Client: The target is a DivIVA domain-containing protein from an unclassified Cellulomonas, possibly just one domain of it, and the binder is a nanobody. Both are numbered sequentially along the chains shown.

Target: MSRPAAQPISAAELRSTAVPRTRWREGYQTDQVDAAVERCVRAIDARAHGQRPELTADDVLALRFASTKFREGYDQDAVDDLLDRVVAALR

Starting design: QVQLQESGGGLVQPGGSLRLSCAASGDIRLITRMGWYRQSPGKQRELVATISIFSGEDHVYSVKGRFTISRENAKNAWYLQMNSLKPEDTGVYYCHARLFSFGNSWGQGTQVTVSS

Predicted starting complex, target first:
Amino acid sequence: MSRPAAQPISAAELRSTAVPRTRWREGYQTDQVDAAVERCVRAIDARAHGQRPELTADDVLALRFASTKFREGYDQDAVDDLLDRVVAALR
Amino acid sequence: QVQLQESGGGLVQPGGSLRLSCAASGDIRLITRMGWYRQSPGKQRELVATISIFSGEDHVYSVKGRFTISRENAKNAWYLQMNSLKPEDTGVYYCHARLFSFGNSWGQGTQVTVSS
């Protein structure tokens, strides 16, 4: 069974995306994800305007986030799915 | 394509330990997440543990505890360390890779039997 291909995300959609949170499962530290997403928004915007993006697709795949446990963090599956769409937008 | 090969399954007494290995080959740069799933007779396949390439840690506890998924990037290998095994842990354990652009790859599975 094949999964659908990741749809590239626009900067506008990424900017407006609310990432689900979790407290009971391991998540990602929200500050780290927020900072990375902001950089991704700028990179996608730059590429859309024919400018050199700050991050390449490979740079996004090199991002690493510290875990959260028994405190609020971003849902890891949701972040990973979102970044898959960012990588698709930057290729 | 990514090919996955599990090893390390077998028969173990309750309270014992096993370490499963998953070796990946092919276009391994496509892998964004690895997981271990298990399927007991008559039941649906369930997630045991998973680790993302975006995790800052090389070892992650399983959803229910007692097990740890880990990665060894230099060998393109992932492991499931299973401790304090119980008869209900008996089943076929599958390595799974989530691939960039939402592709998937599954290993053929390795049998784990915890006998009382």
């Amino acid at each position: 069974m094949s999964r659908p291909a990741a749809q590239p995300i626009s900067a506008a959609e990424l900017r407006s995306t609310a990432v689900p949170r979790t407290r009971w499962r391991e998540g990602y530290q929200t500050d780290q994800v927020d900072a990375a997403v902001e950089r991704c928004v700028r990179a996608i915007d730059a590429r859309a305007h024919g400018q050199r993006p700050e991050l390449t697709a490979d740079d996004v795949l090199a991002l690493r986030f510290a875990s959260t446990k028994f405190r609020e963090g971003y849902d890891q599956d949701a972040v990973d799915d979102l970044l898959d769409r960012v990588v698709a937008a930057l290729r | 394509q990514v090919q996955l090969q599990e090893s390390g399954g077998g028969l173990v007494q309750p309270g014992g330990s096993l370490r499963l290995s998953c070796a990946a080959s092919g276009d391994i740069r496509l892998i964004t997440r690895m997981g271990w799933y298990r399927q007991s007779p008559g039941k649906q396949r369930e997630l045991v543990a998973t680790i993302s390439i975006f995790s800052g840690e090389d070892h992650v506890y399983s959803v229910k505890g007692r097990f740890t998924i880990s990665r060894e990037n230099a060998k393109n290998a992932w492991y499931l360390q299973m401790n304090s095994l119980k008869p209900e842990d008996t089943g076929v354990y599958y390595c799974h890779a989530r691939l960039f652009s939402f592709g998937n790859s599954w290993g053929q599975g390795t049998q784990v039997t915890v006998s009382s």

How does the nanobody sit?

Consultant: All the structures and outcomes here are a model's predictions, plausible but untested by experiment. CDR2 lies along a target loop, with F54 and G56 making backbone hydrogen bonds to the target's F65. The F54 ring rests among target residues L61, L63, F65, D80 and L83, while binder S52 hydrogen-bonds to Y28 and D80, and binder E57 to S67.

The target also presents an acidic helical face. R33 in CDR1 forms salt bridges with its D77 and D80, and R98 in CDR3 with its D81 and D84. The binder's F100 lies against D84, V87, A88 and R91.

Client: What does F102->R in CDR3 do?

Consultant: The predicted effect is neutral. The phenylalanine touches the target's A5, whereas arginine finds no steady partner, which suggests that this contact matters little. We keep the starting design.

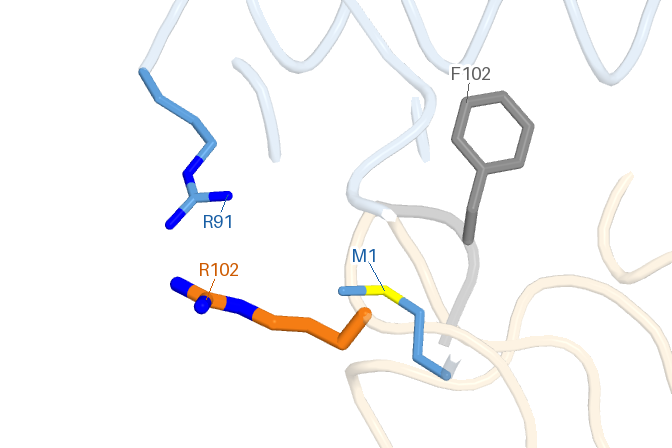
F102->R near target M1 and R91, with the old binder laid onto the new pose; in the close-ups the old side chain is gray, the new one orange and the target blue. Only one of the repeated predictions is pictured each time, with dashes for its possible hydrogen bonds; only those that persist from model to model count as bonds in the text.

Client: And S55->R in CDR2?

Consultant: The modelled interaction gets stronger. Serine only grazes the target's Y28, R64, F65 and S67, but the long, positive arginine reaches E26 for a salt bridge. Binder E57 also gains a hydrogen bond to the backbone of S67, and either could contribute. This becomes the working design.

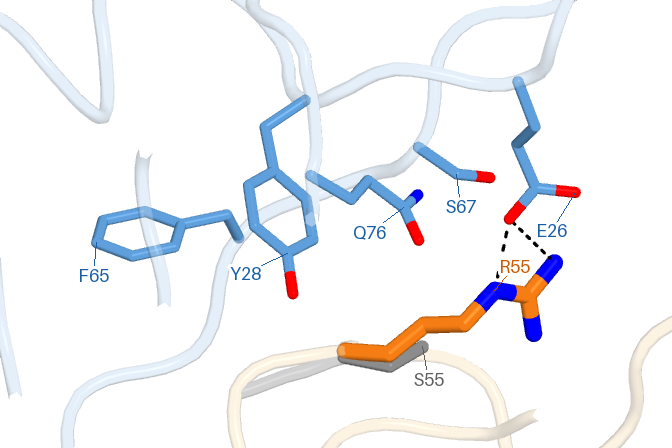
S55->R with target E26, Y28, F65, S67 and Q76.

Client: What about F54->M, next door?

Consultant: That is predicted to diminish binding sharply, and the model no longer places the nanobody reliably. Phenylalanine fills a largely hydrophobic pocket lined by the target's L61, L63, F65 and L83. Methionine is hydrophobic too, but thinner and more flexible, so I infer that the pocket needs a broad, rigid ring. F54 stays.

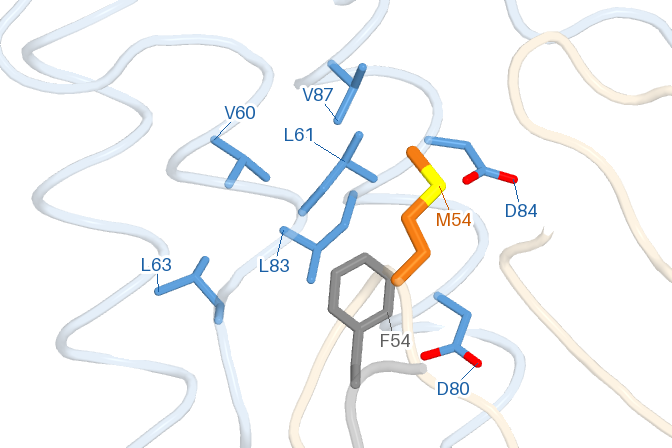
F54->M laid onto the earlier design's pose, with target V60, L61, L63, D80, L83, D84 and V87.

Client: Suppose it comes with a CDR1 mutation, as R33->N/F54->M?

Consultant: The predicted effect is strongly negative, again with no trustworthy pose. Short, neutral asparagine cannot reproduce arginine's salt bridges with the target's D77 and D80. However, F54->M causes a large drop alone, so the cost of losing R33 is unknown. Neither mutation is kept.

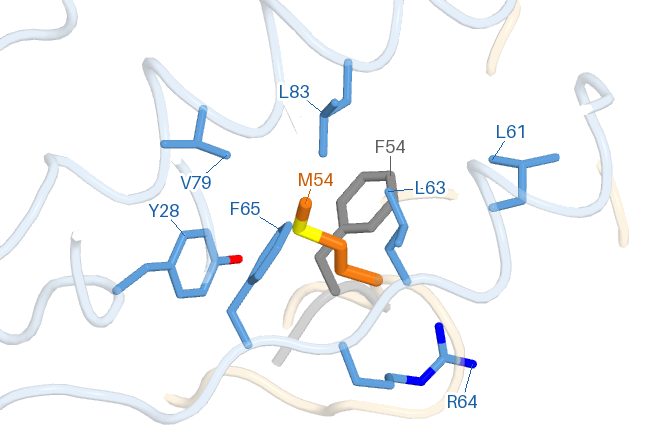
F54->M from the double mutant, laid onto the earlier design's pose, with target Y28, L61, L63, R64, F65, V79 and L83.

Client: How does G56->S/S101->G fare?

Consultant: This pair is predicted to boost binding. In CDR2, S56 retains glycine's backbone pairing with the target's F65 and adds hydrogen bonds to the backbone of F65 and A66. In CDR3, S101 only brushes the target's A5 and A6 in the working design, while G101 makes a backbone hydrogen bond to D84, perhaps helped by glycine's flexibility.

There are losses too: binder I53 leaves L61, and R98 gives up its contact with R3 and its salt bridge with D84. I cannot divide the credit between the mutations, and both are carried forward.

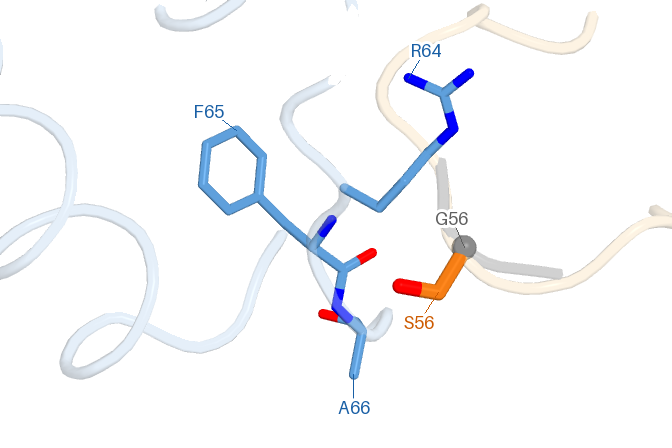
G56->S with target R64, F65 and A66.

Client: What happens with E57->L in CDR2?

Consultant: The modelled interaction gets much weaker. Glutamate hydrogen-bonds to the target's S67, including its backbone, while leucine has no polar side-chain atoms and holds no lasting contact. Binder S56 also loses its bond to A66. This edge of the interface seems to need a hydrogen-bonding partner, so E57 stays.

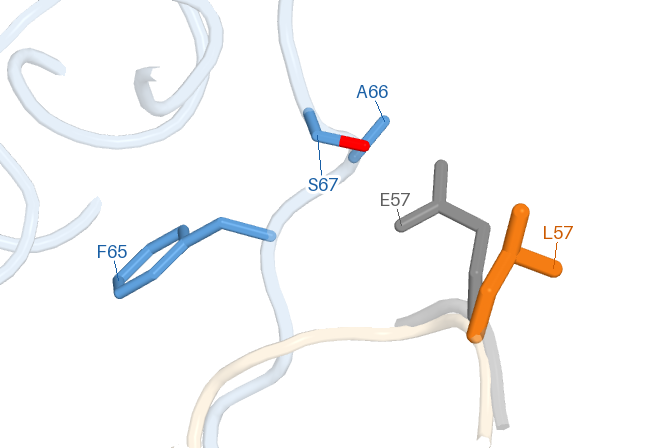
E57->L with target F65, A66 and S67.

Client: And F54->W?

Consultant: The predicted effect is positive. Tryptophan preserves the contacts with the target's F65, D80 and L83, and the backbone pairing with F65. It lies against L63 in place of L61 and adds a hydrogen bond to the backbone of V60, although binder F102 loses touch with A5. Indole offers both a wide aromatic surface and an NH donor, which probably suits a greasy pocket with a backbone carbonyl within reach. W54 joins the working design.

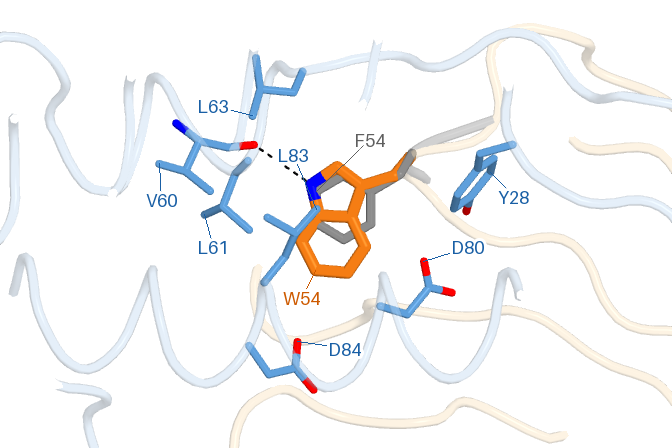
F54->W with target Y28, V60, L61, L63, D80, L83 and D84.

Client: Back in CDR3, what about F102->L?

Consultant: Predicted binding is essentially unchanged. F102 now rests against the target's R3, which the smaller leucine hardly reaches. Binder R98 picks up a contact with R3, possibly compensating. We stay with F102.

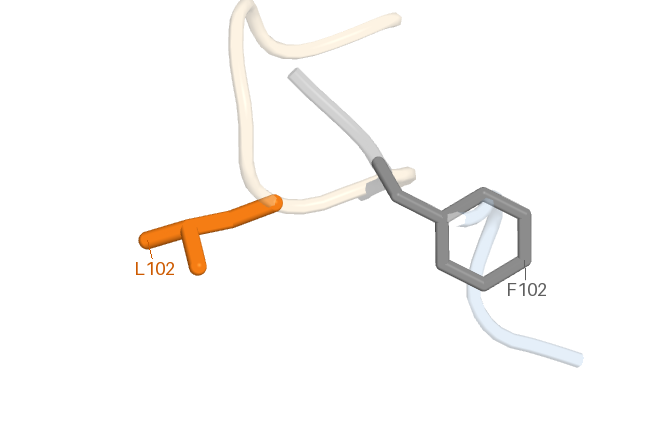
F102->L, with the old binder laid onto the new pose and no target residue close enough to draw.

Client: What does R55->G do?

Consultant: The modelled interaction stays about as strong. Glycine loses the salt bridge with the target's E26 and only skims Y28, R64 and F65. Binder S56 loses its bond to A66, while R33 gains one to Q76 and F100 trades A88 for L61.

These shifts may cancel out, but the salt bridge appears dispensable here, so I would not credit it alone for the earlier gain from arginine. The working design keeps R55.

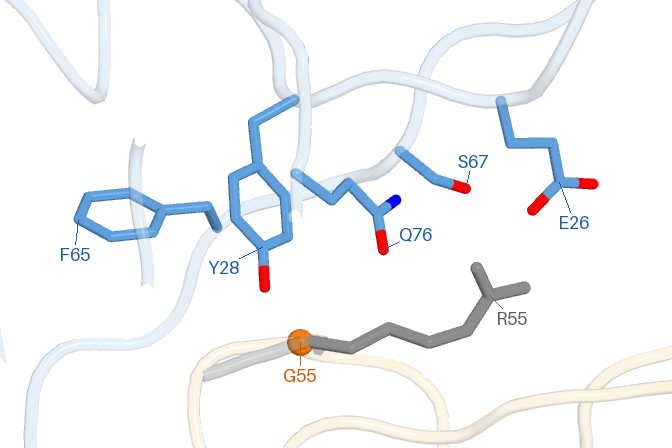
R55->G with target E26, Y28, F65, S67 and Q76.

Client: And S56->A?

Consultant: The predicted effect is again neutral. Alanine gives up serine's extra hydrogen bonds to the target's F65 and A66, but nestles against R64 and F65 and keeps the backbone pairing. That pairing is common to glycine, serine and alanine, and may matter more than the hydroxyl. S56 remains.

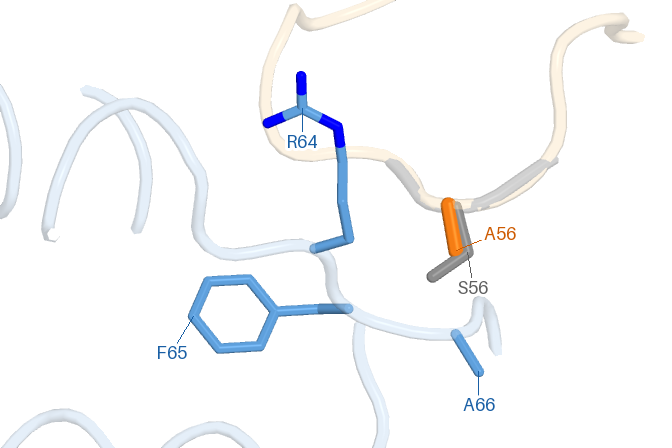
S56->A with target R64, F65 and A66.

Client: How about F102->Y?

Consultant: It leaves predicted binding where it is. Tyrosine loses phenylalanine's contact with the target's R3, and its hydroxyl finds no stable partner. It is not adopted.

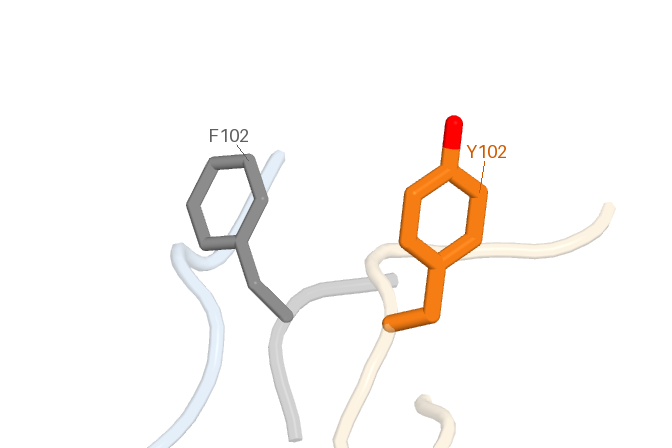
F102->Y, with the old binder laid onto the new pose and no target residue close enough to draw.

Client: What about a negative charge there, F102->E?

Consultant: The modelled interaction is much the same. Glutamate could in principle pair with the target's R3, but makes only glancing contact where phenylalanine rests against it. Instead, binder R98 touches R3 and the backbone of L99 hydrogen-bonds to it. The working design is unchanged.

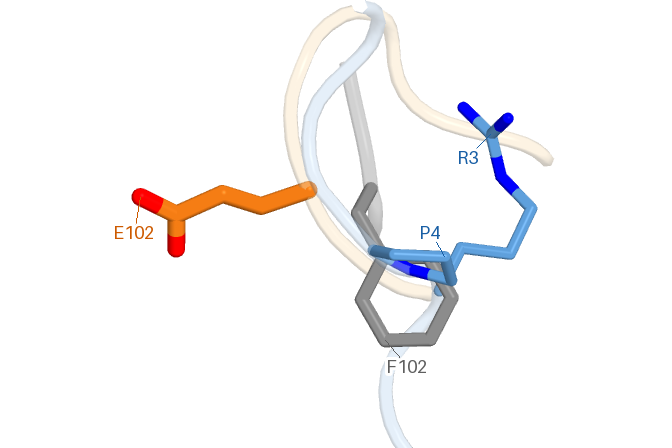
F102->E with target R3 and P4.

Client: What does T32->L in CDR1 do?

Consultant: It is predicted to boost binding. Threonine scarcely reaches the target's D84, while the longer leucine lies against it. Even an acidic residue has a carbon stem that a nonpolar neighbor can cover.

Elsewhere, binder R55 gains a hydrogen bond to S67, F100 moves from A88 to L61, and the F102 backbone bonds to D84. The benefit may therefore come partly from a better seating of the loops. L32 goes into the working design.

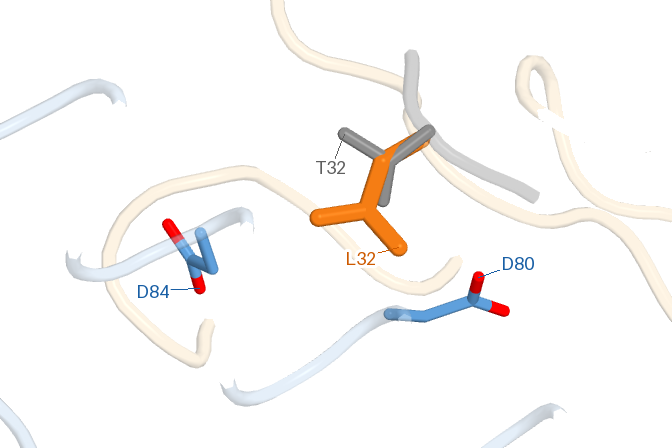
T32->L with target D80 and D84.

Client: And L32->Y/F102->D?

Consultant: Together their predicted effect is neutral. Y32 keeps leucine's contact with the target's D84, extends to D80 and hydrogen-bonds to D81. F102 by now lies against the target's A5, D81, D84 and R85; aspartate exchanges those contacts for A6 while keeping the backbone bond to D84.

Binder R33 and T50 gain hydrogen bonds to D77, and R33 also leans on D80, but R98 loses a salt bridge with D84. Gains and losses may balance, though the separate effects are unknown. Neither mutation is carried forward.

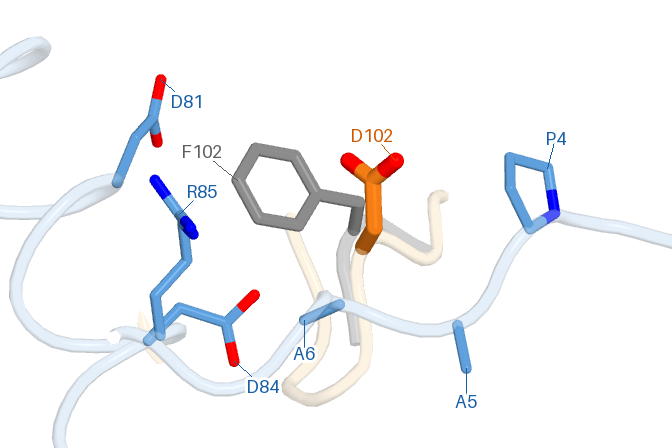
F102->D with target P4, A5, A6, D81, D84 and R85.

Client: What about S52->D/G101->Y?

Consultant: The modelled interaction gets far weaker, and no dependable pose emerges. S52 hydrogen-bonds to the target's Y28 and D80, so aspartate would put like charges together. G101 bonds to the target's D84 through its backbone, and a bulky tyrosine might obstruct that approach. Either or both could be responsible, and both are dropped.

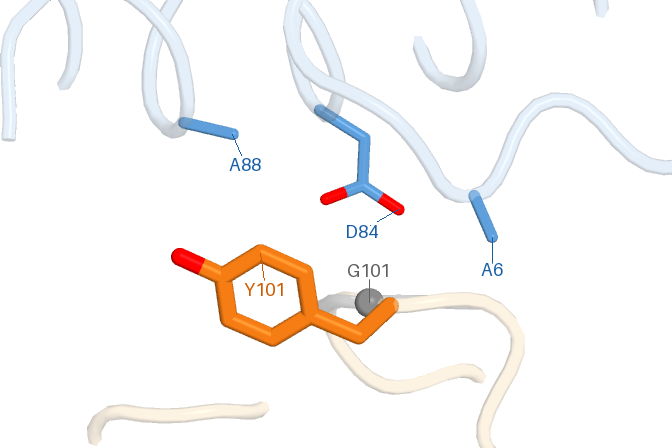
G101->Y laid onto the earlier design's pose, with target A6, D84 and A88.

Client: How does L99->M in CDR3 fare?

Consultant: No real change in binding is predicted. Both side chains have only marginal contact with the target's D84, so this swap of hydrophobic residues has little to act on. L99 stays.

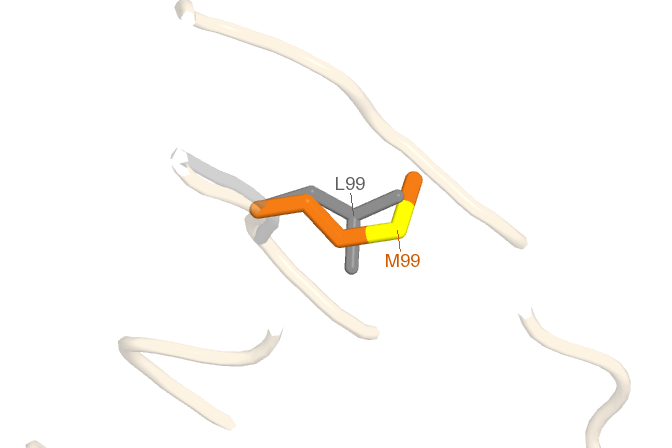
L99->M, with no target residue close enough to draw.

Client: And F102->G?

Consultant: The predicted effect is neutral. Glycine loses phenylalanine's contacts with the target's A5, D81, D84 and R85, along with the backbone bond to D84, and merely brushes R3, P4, A6 and D84. The contacts don't explain why that costs so little, but it matches the tolerance seen throughout at this position. F102 is retained.

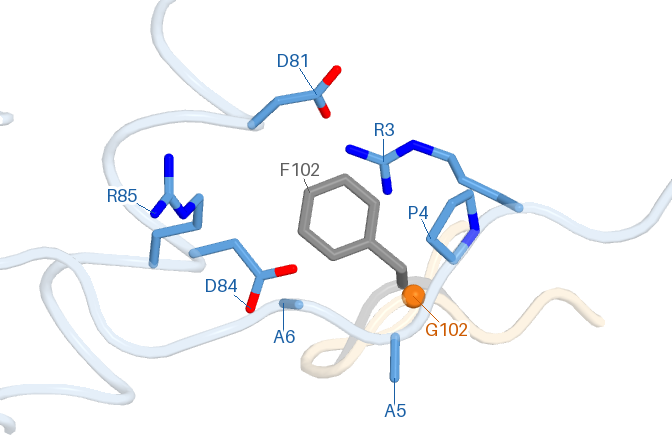
F102->G with target R3, P4, A5, A6, D81, D84 and R85.

Client: Which design comes out best overall?

Consultant: The working design, carrying T32->L/F54->W/S55->R/G56->S/S101->G. Its modelled interaction is much stronger than the starting design's, and its interface is predicted with confidence.

Final design: QVQLQESGGGLVQPGGSLRLSCAASGDIRLILRMGWYRQSPGKQRELVATISIWRSEDHVYSVKGRFTISRENAKNAWYLQMNSLKPEDTGVYYCHARLFGFGNSWGQGTQVTVSS

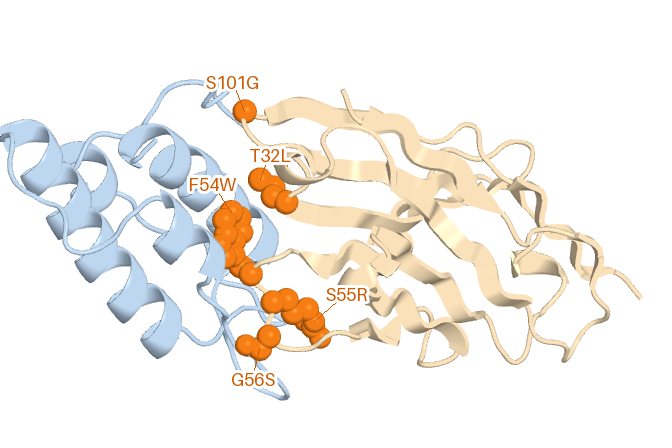
The whole final complex, with the target pale blue, the binder pale orange and side chains that differ from the start as orange spheres.

Client: So what does this target want from a binder?

Consultant: The predictions favor a CDR2 anchored by a large aromatic residue at 54, preferably tryptophan, which fills the pocket at the target's L63, F65 and L83 and bonds to V60. They also favor a hydrogen-bonding glutamate at binder position 57, facing S67, and a small residue at 56 with its backbone paired to F65.

Against the acidic helix, they favor leucine over threonine at binder position 32. R33 and R98 supply complementary charge, and S52 and G101 supply hydrogen bonds, though none of these is tested alone. Arginine at 55 is preferred to serine, but glycine later does as well. Position 102 tolerates very different side chains, and 99 accepts methionine.

The choices predicted to diminish binding, and so the ones to avoid, are methionine at 54, leucine at 57, and aspartate at 52 combined with tyrosine at 101.